Biochemist: The target is an N-acetyltransferase from Thermomonosporaceae: MGTHSATEEAEDLFLRSGERVGLRRVAAIDQEAFVDLSRRSESYFRPWILAPKTAAEFDRYVKRFDGVAAEGFVVCLLETKAMAGFVNINEIVRGPYQRGVIGYGAFVSGTGHGYMTEGLQLLLNYAFDDLGLHRVEADIQPDNHRSRKLVQRLRFRKEGFSPNFIKINGRWMDHERWAIVKEQN

The starting design is a 66-residue minibinder: MSNKERIKARLREMIEILFEMLRELDPPGGYYFDPDSESDTDDAIRLRRNITELIALAYEMLQILA

Computed backbone of the complex, before any changes:
Amino acid sequence: MGTHSATEEAEDLFLRSGERVGLRRVAAIDQEAFVDLSRRSESYFRPWILAPKTAAEFDRYVKRFDGVAAEGFVVCLLETKAMAGFVNINEIVRGPYQRGVIGYGAFVSGTGHGYMTEGLQLLLNYAFDDLGLHRVEADIQPDNHRSRKLVQRLRFRKEGFSPNFIKINGRWMDHERWAIVKEQN
Amino acid sequence: MSNKERIKARLREMIEILFEMLRELDPPGGYYFDPDSESDTDDAIRLRRNITELIALAYEMLQILA
């Protein structure tokens, strides 16, 4: 059998690759591994985000990524292919705005190593260079200090504050608007 | 205020409303998934896509009136 090496197969699988991680589209085949990791990572997600924890929830999550208004990805280690976290881009508006809003979560296997910073940088490169977006936003609760530090490392700037902006677990929560705009020549 | 300026003001109001509708359909946050919104997933996907297209058109109309 003329098979490709694991490295060559990983390169074909990934939209973009960095030093240690690759970015690829989340797919139905990821259900079991994603749900397992999501359940094991719940203490890192609370109270900031809710991630799919059942097969049915994962299927609905993936279904939302229509390739036009939203796209979803996983960040994987290049060496092992293990998922380190998930990232997505939503509310993609074209025309003269060219903007999307990101979401992300690190699995327990992906915390403390800088993998999510590397993975989100790959997503930003994809958004600016491949999707042709001009602007990428993140909405972050003020008390979510880990998330705020992450987007600061990625050179997002805080642009504002939105009281009672997003409904989370039945309550409208305050958010800060963070954004990064593509540099012009 | 001219008719042109009145139309521009209304287009800006429409854009604000359309973004509010997006937040109601599928609260974004980017890192948020609400399992309680499952009942309209197919309809929500279609509406979200159409609303993003309407926002883009409203911005294009603002450029025409610039």
């Amino acid at each position: 059998m003329g098979t490709h090496s694991a490295t060559e197969e990983a390169e074909d699988l990934f939209l973009r690759s960095g030093e240690r991680v690759g970015l690829r589209r989340v797919a139905a085949i990821d259900q079991e591994a994603f749900v397992d990791l999501s359940r094991r990572s719940e203490s890192y997600f609370r109270p900031w985000i809710l991630a799919p924890k059942t097969a049915a929830e994962f299927d609905r999550y993936v279904k939302r990524f229509d390739g036009v208004a939203a796209e979803g990805f996983v960040v994987c280690l290049l060496e092992t292919k293990a998922m380190a976290g998930f990232v997505n881009i939503n509310e993609i508006v074209r025309g003269p705005y060219q903007r999307g809003v990101i979401g992300y979560g690190a699995f327990v296997s992906g915390t403390g190593h800088g993998y999510m910073t590397e993975g989100l940088q790959l997503l930003l490169n994809y958004a600016f260079d491949d999707l042709g977006l001009h602007r990428v936003e993140a909405d972050i609760q003020p008390d979510n200090h880990r998330s705020r530090k992450l987007v600061q490392r990625l050179r997002f700037r805080k642009e504002g504050f939105s009281p009672n902006f997003i409904k989370i677990n039945g309550r409208w929560m305050d958010h800060e608007r963070w954004a990064i705009v593509k540099e012009q020549n | 205020m001219s008719n042109k300026e009145r139309i521009k003001a209304r287009l800006r109001e429409m854009i604000e409303i359309l973004f509010e509708m997006l937040r109601e359909l599928d609260p974004p946050g980017g890192y948020y998934f609400d399992p309680d919104s499952e009942s309209d997933t197919d309809d929500a996907i279609r509406l979200r896509r159409n609303i993003t297209e309407l926002i883009a058109l409203a911005y294009e109309m603002l450029q025409i009136l610039a």

Where do they meet?

Structural biologist: The binder's two helices lie against target E91–Y97, the second also reaching K63–V68. Its connecting loop touches target I49–P52, the E57–R64 helix and strand residues including G103, D139 and I166. Every structure and outcome here is predicted by a model, with no binding measured.

Biochemist: The first mutant changes the binder with F19→L, in helix 1, and D26→E, in the loop. What happens?

Structural biologist: F19 rests on target V93, Y97 and R99; D26 forms a salt bridge with target R64. Predicted affinity falls sharply, and no reliable pose emerges. Leucine may cover that patch less well, but the changes aren't separable.

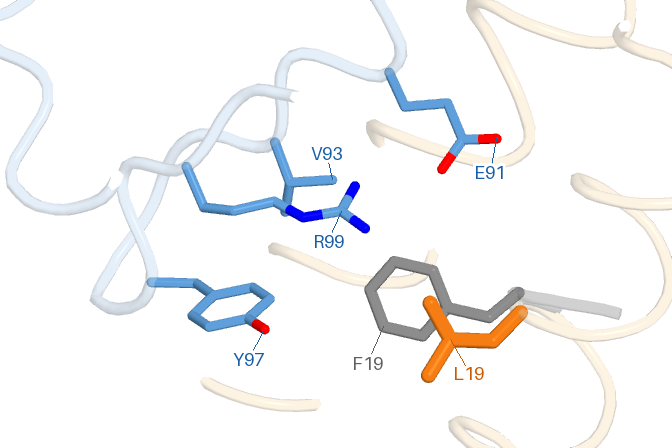
F19→L near target V93, Y97 and R99, with the old side chain gray, the new orange and target residues blue. Only one of the repeated predictions is pictured each time, with dashes for its possible hydrogen bonds; some don't hold up in repeat predictions, and the text doesn't count them.

Biochemist: What about A9→E, Y31→K and Y59→F?

Structural biologist: A9 has no steady contact. Loop residue Y31 touches target I49 and G103 and hydrogen-bonds to D139's backbone; Y59, in helix 2, lies on target P96 and Y97. This mutant scores above the start, becoming the best design so far. K31 packs against target V101–G103 and pairs with D139's charge, a plausible contribution. F59 keeps the same partners, and E9 stays clear.

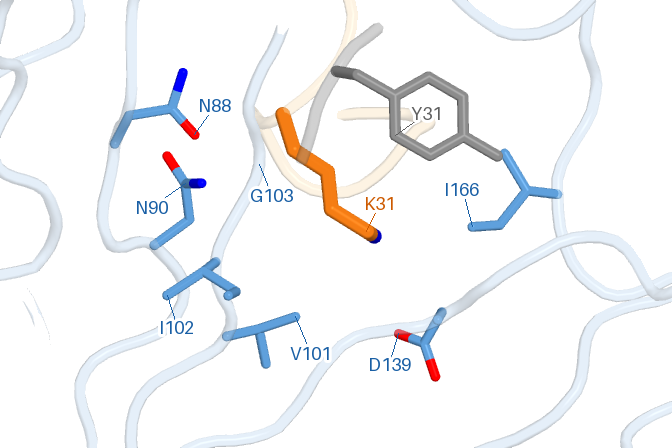
Y31→K near target V101, G103 and D139.

Biochemist: On that background, R23→L and P28→A?

Structural biologist: R23, in helix 1, touches target F165, and P28 touches target I166. Predicted affinity is essentially unchanged, so neither is kept. L23 still meets F165. A28 only grazes I166, but binder P27 gains target K167, perhaps compensating.

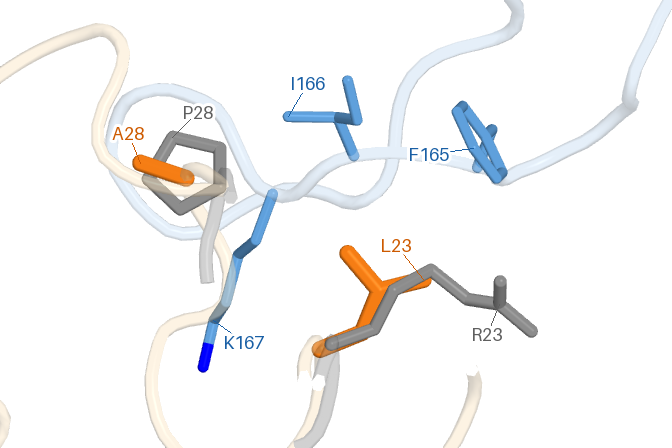
P28→A and R23→L near target F165, I166 and K167.

Biochemist: And F33→L, S39→M and R48→I?

Structural biologist: F33 packs against target A51, P52, E57, R60 and Y61, its backbone bonded to L50. S39 hydrogen-bonds to target R64; R48, in helix 2, bonds to R64's backbone and pairs with target D66. The mutant scores about level and isn't adopted. Those contacts largely vanish as the pose shifts, so the contacts don't explain the tie.

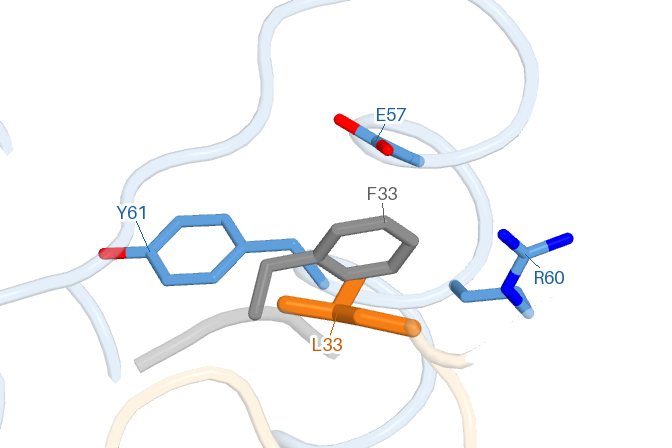
F33→L near target E57, R60 and Y61.

Biochemist: Suppose K31→Y comes with R49→H?

Structural biologist: K31 pairs with target D139, and R49 leans on target V68. Together the changes are predicted to impair binding severely. Y31 turns to target I49 and F86, while H49 retains V68. The salt bridges to D139 and, from binder R48, to D66 disappear, which may contribute.

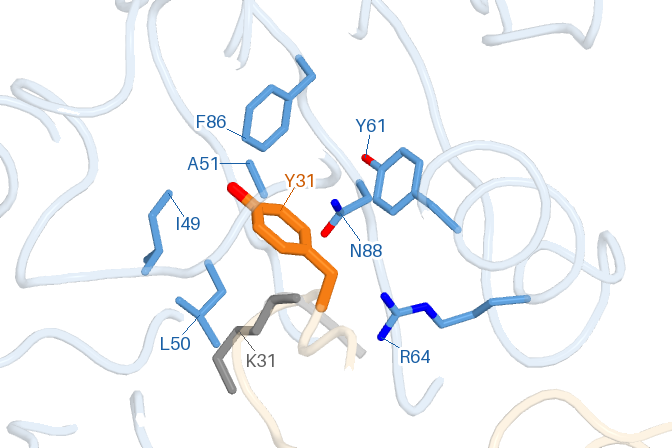
K31→Y near target I49 and F86.

Biochemist: How about R23→E, P35→A and R49→K?

Structural biologist: R23 meets target F165, P35's backbone bonds to target R60, and R49 touches target V68. The combination is computed to be strongly unfavorable, with no trustworthy pose. Charge reversal, a looser loop or losing R49 could each be responsible.

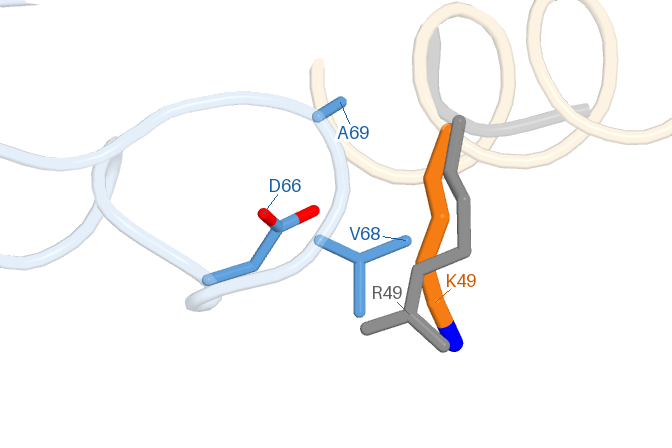
R49→K near target D66, V68 and A69.

Biochemist: What do P28→S and S39→A do?

Structural biologist: P28 sits on target I166, and S39 bonds to target R64. Predicted affinity rises, making this the best design so far. Both new residues barely reach the target, but binder P27 now packs against target K167 and W172 and makes a backbone hydrogen bond with K167. The loop may settle better without proline at 28, although alanine there, in another pairing, gives no gain.

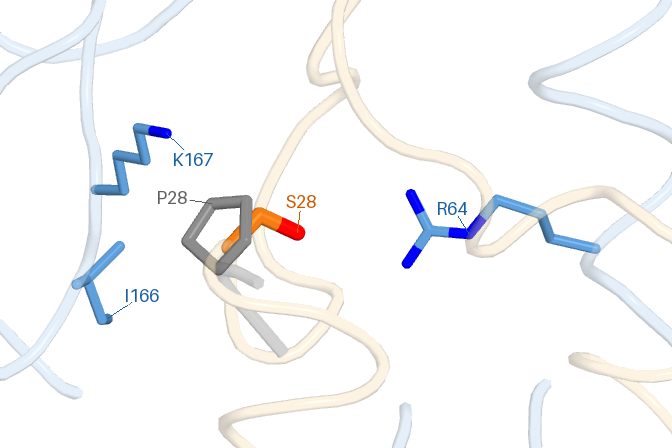
P28→S near target R64, I166 and K167.

Biochemist: In helix 2, R48→E and I55→F?

Structural biologist: R48 engages target D66 and R64's backbone; I55 rests on target V93. The mutant scores far below the best design so far, with no dependable pose. Since isoleucine at 48 is tolerated earlier, repulsion from D66 or crowding by F55 seems likelier than simply losing the salt bridge.

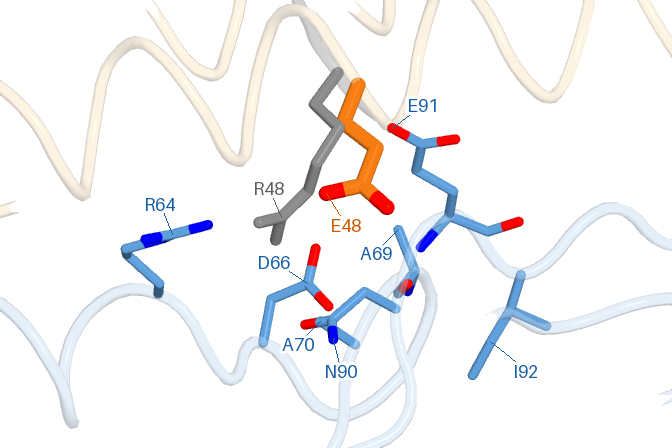
R48→E near target R64, D66 and A69.

Biochemist: Back in the loop, K31→I and Y32→S?

Structural biologist: K31 currently touches target G103 and hydrogen-bonds with N88 and D139. Y32 touches target I49, its backbone bonded to R64. The pair is predicted to improve binding and becomes the best design so far. I31 packs against target G103 and I166; S32 keeps I49 and bonds to L50's backbone. Binder R23 also gains a salt bridge with target E91. Compact side chains may fit here better, though neither change is isolated.

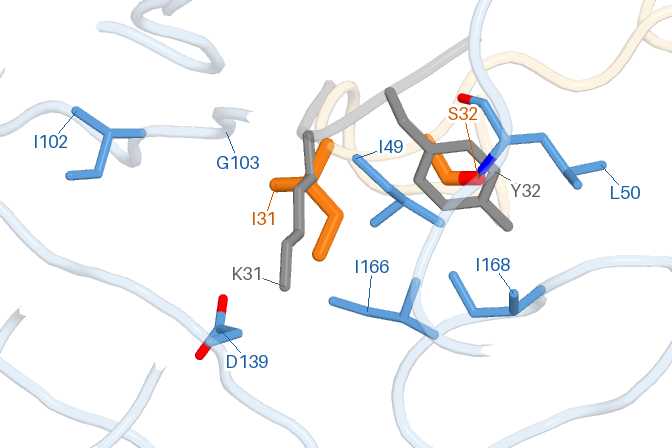
K31→I and Y32→S near target I49, L50, G103 and I166.

Biochemist: Then S28→Y with F33→R?

Structural biologist: S28 brushes target I166 and K167, while F33 lies among target A51, P52 and Y61. Predicted affinity falls steeply. Y28 reaches target I49, I166 and I168, but R33 abandons the phenylalanine's pocket, and binder R23 loses target E91. That largely nonpolar pocket probably suits a charge poorly.

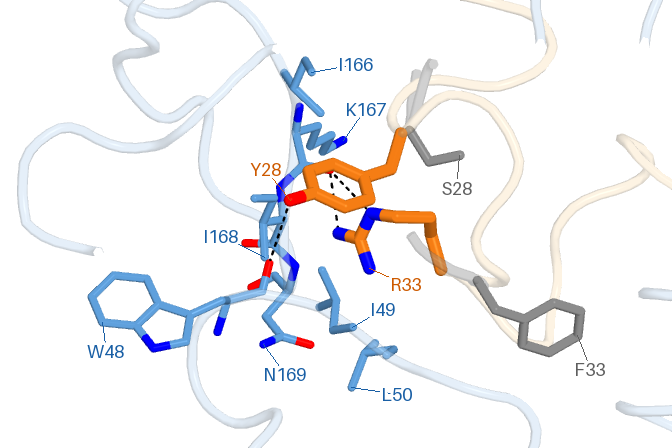
F33→R and S28→Y near target I49, L50, I166 and N169.

Biochemist: What of E20→R, S32→F and A56→S?

Structural biologist: E20 has no lasting partner, S32 bonds to target L50's backbone, and A56 touches target R94. These are computed to be very unfavorable together. R20 stays clear, and S56 adds a bond to R94's backbone. F32 packs against target I49, I166 and I168, but the L50 bond goes and binder I31 loses I166. The ring may displace its neighbor.

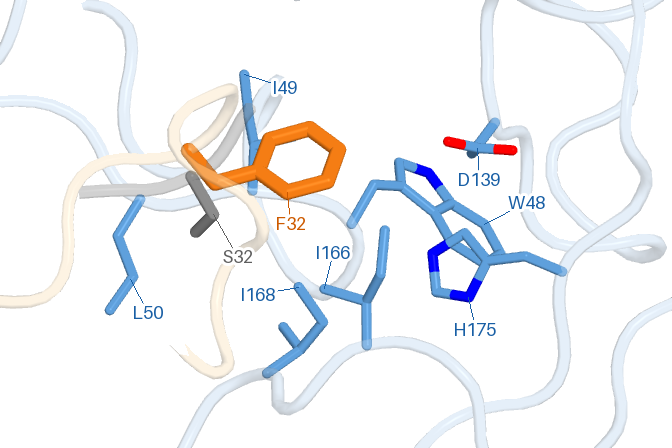
S32→F near target I49, L50, I166 and I168.

Biochemist: And T52→L with A56→G?

Structural biologist: In helix 2, T52 covers target E91–V93, and A56 meets target R94. Predicted affinity hardly moves, so both are left behind. L52 touches target A69 and E91, and G56 skims R94. New contacts, including binder D26 with target R64, may offset the losses.

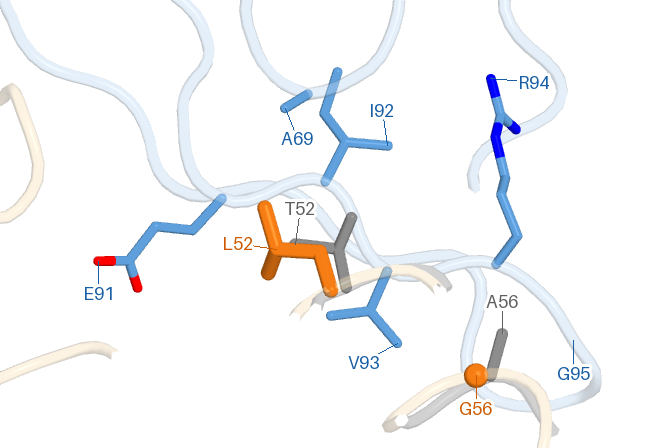
T52→L and A56→G near target A69, E91, V93 and R94.

Biochemist: How do R23→L, F33→E and D42→W fare?

Structural biologist: R23 engages target E91, F165 and W172, F33 fills its pocket, and D42 pairs with target K63. The mutant scores far below the best design so far and has no convincing pose. Two salt bridges become impossible, and an acid would face target E57; any of these could matter.

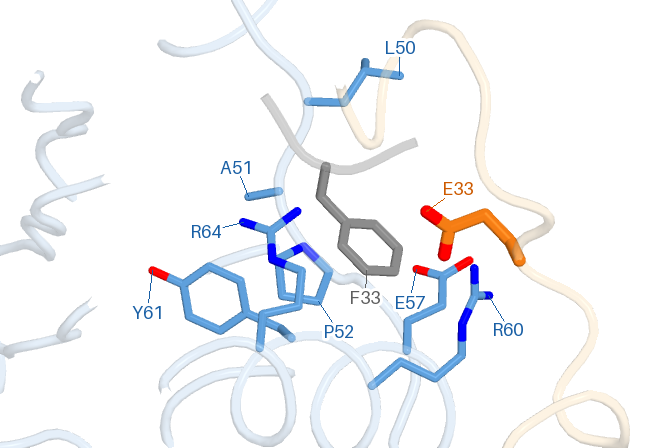
F33→E near target P52, E57, R60 and Y61.

Biochemist: What about S28→R, S32→Y and D40→Q?

Structural biologist: S28 grazes target I166 and K167, S32 bonds to target L50, and D40 pairs with target R60. The changes are predicted to impair binding greatly. R28 bonds to K167's backbone, but binder P27 loses its own bond there. Y32 keeps only target I49, and Q40 touches R60 without a salt bridge. Loop crowding and the lost charge are both plausible causes.

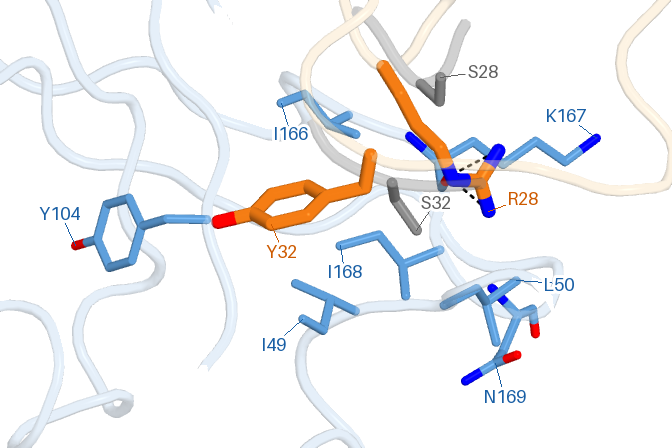
S32→Y and S28→R near target I49, L50, I166 and K167.

Biochemist: In helix 1, R10→K and M14→I?

Structural biologist: Neither original residue steadily touches the target. The pair is computed to be roughly neutral and isn't retained. The replacements also stay clear, which probably explains it.

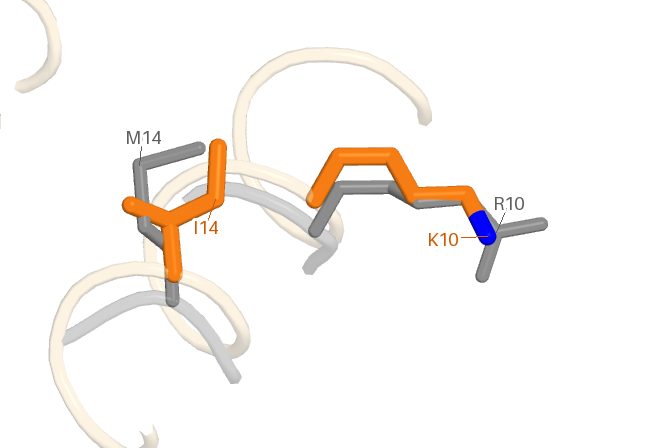
R10→K and M14→I, with no target residue close enough to draw.

Biochemist: And R23→W with G30→L?

Structural biologist: R23 pairs with target E91 and lies on F165 and W172; G30's backbone bonds to target R64 and N90. Predicted affinity falls a long way. W23 keeps the aromatic partners but loses the salt bridge, and L30 touches R64 and N90 without those bonds. Glycine may allow a loop shape that leucine hinders.

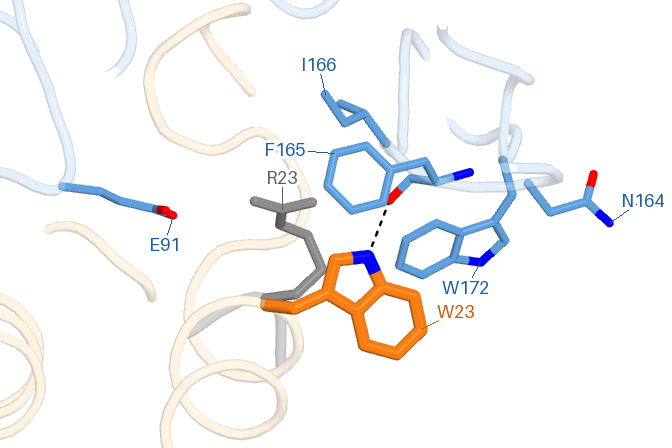
R23→W near target E91, F165 and W172.

Biochemist: Which design comes out best overall?

Structural biologist: The one carrying A9→E, P28→S, Y31→I, Y32→S, S39→A and Y59→F. It scores far above the start, with a confidently predicted interface: MSNKERIKERLREMIEILFEMLRELDPSGGISFDPDSEADTDDAIRLRRNITELIALAFEMLQILA

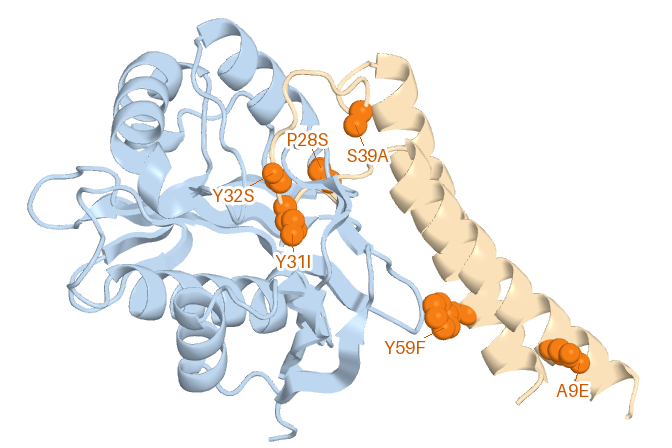
The final complex, target pale blue and binder pale orange, with side chains that differ from the start as orange spheres.

Biochemist: So what does this target want from a binder?

Structural biologist: The predictions favor a loop with small residues at binder positions 28, 30 and 32, compact nonpolar I31 against target G103 and I166, and F33 in the pocket by target P52 and Y61. On the helices, they favor nonpolar F19, I55 and F59 along target V93–Y97, with R49 on target V68. Complementary charges surround these: binder R23 and R48 face target E91 and D66, and binder D40 and D42 face target R60 and K63.

Mutants with bulky additions at 28, 30 or 32, charges at 33, or acids at 23 or 48 all score much lower, so the predictions favor avoiding those. Because the changes come in groups, each single-position preference remains an inference.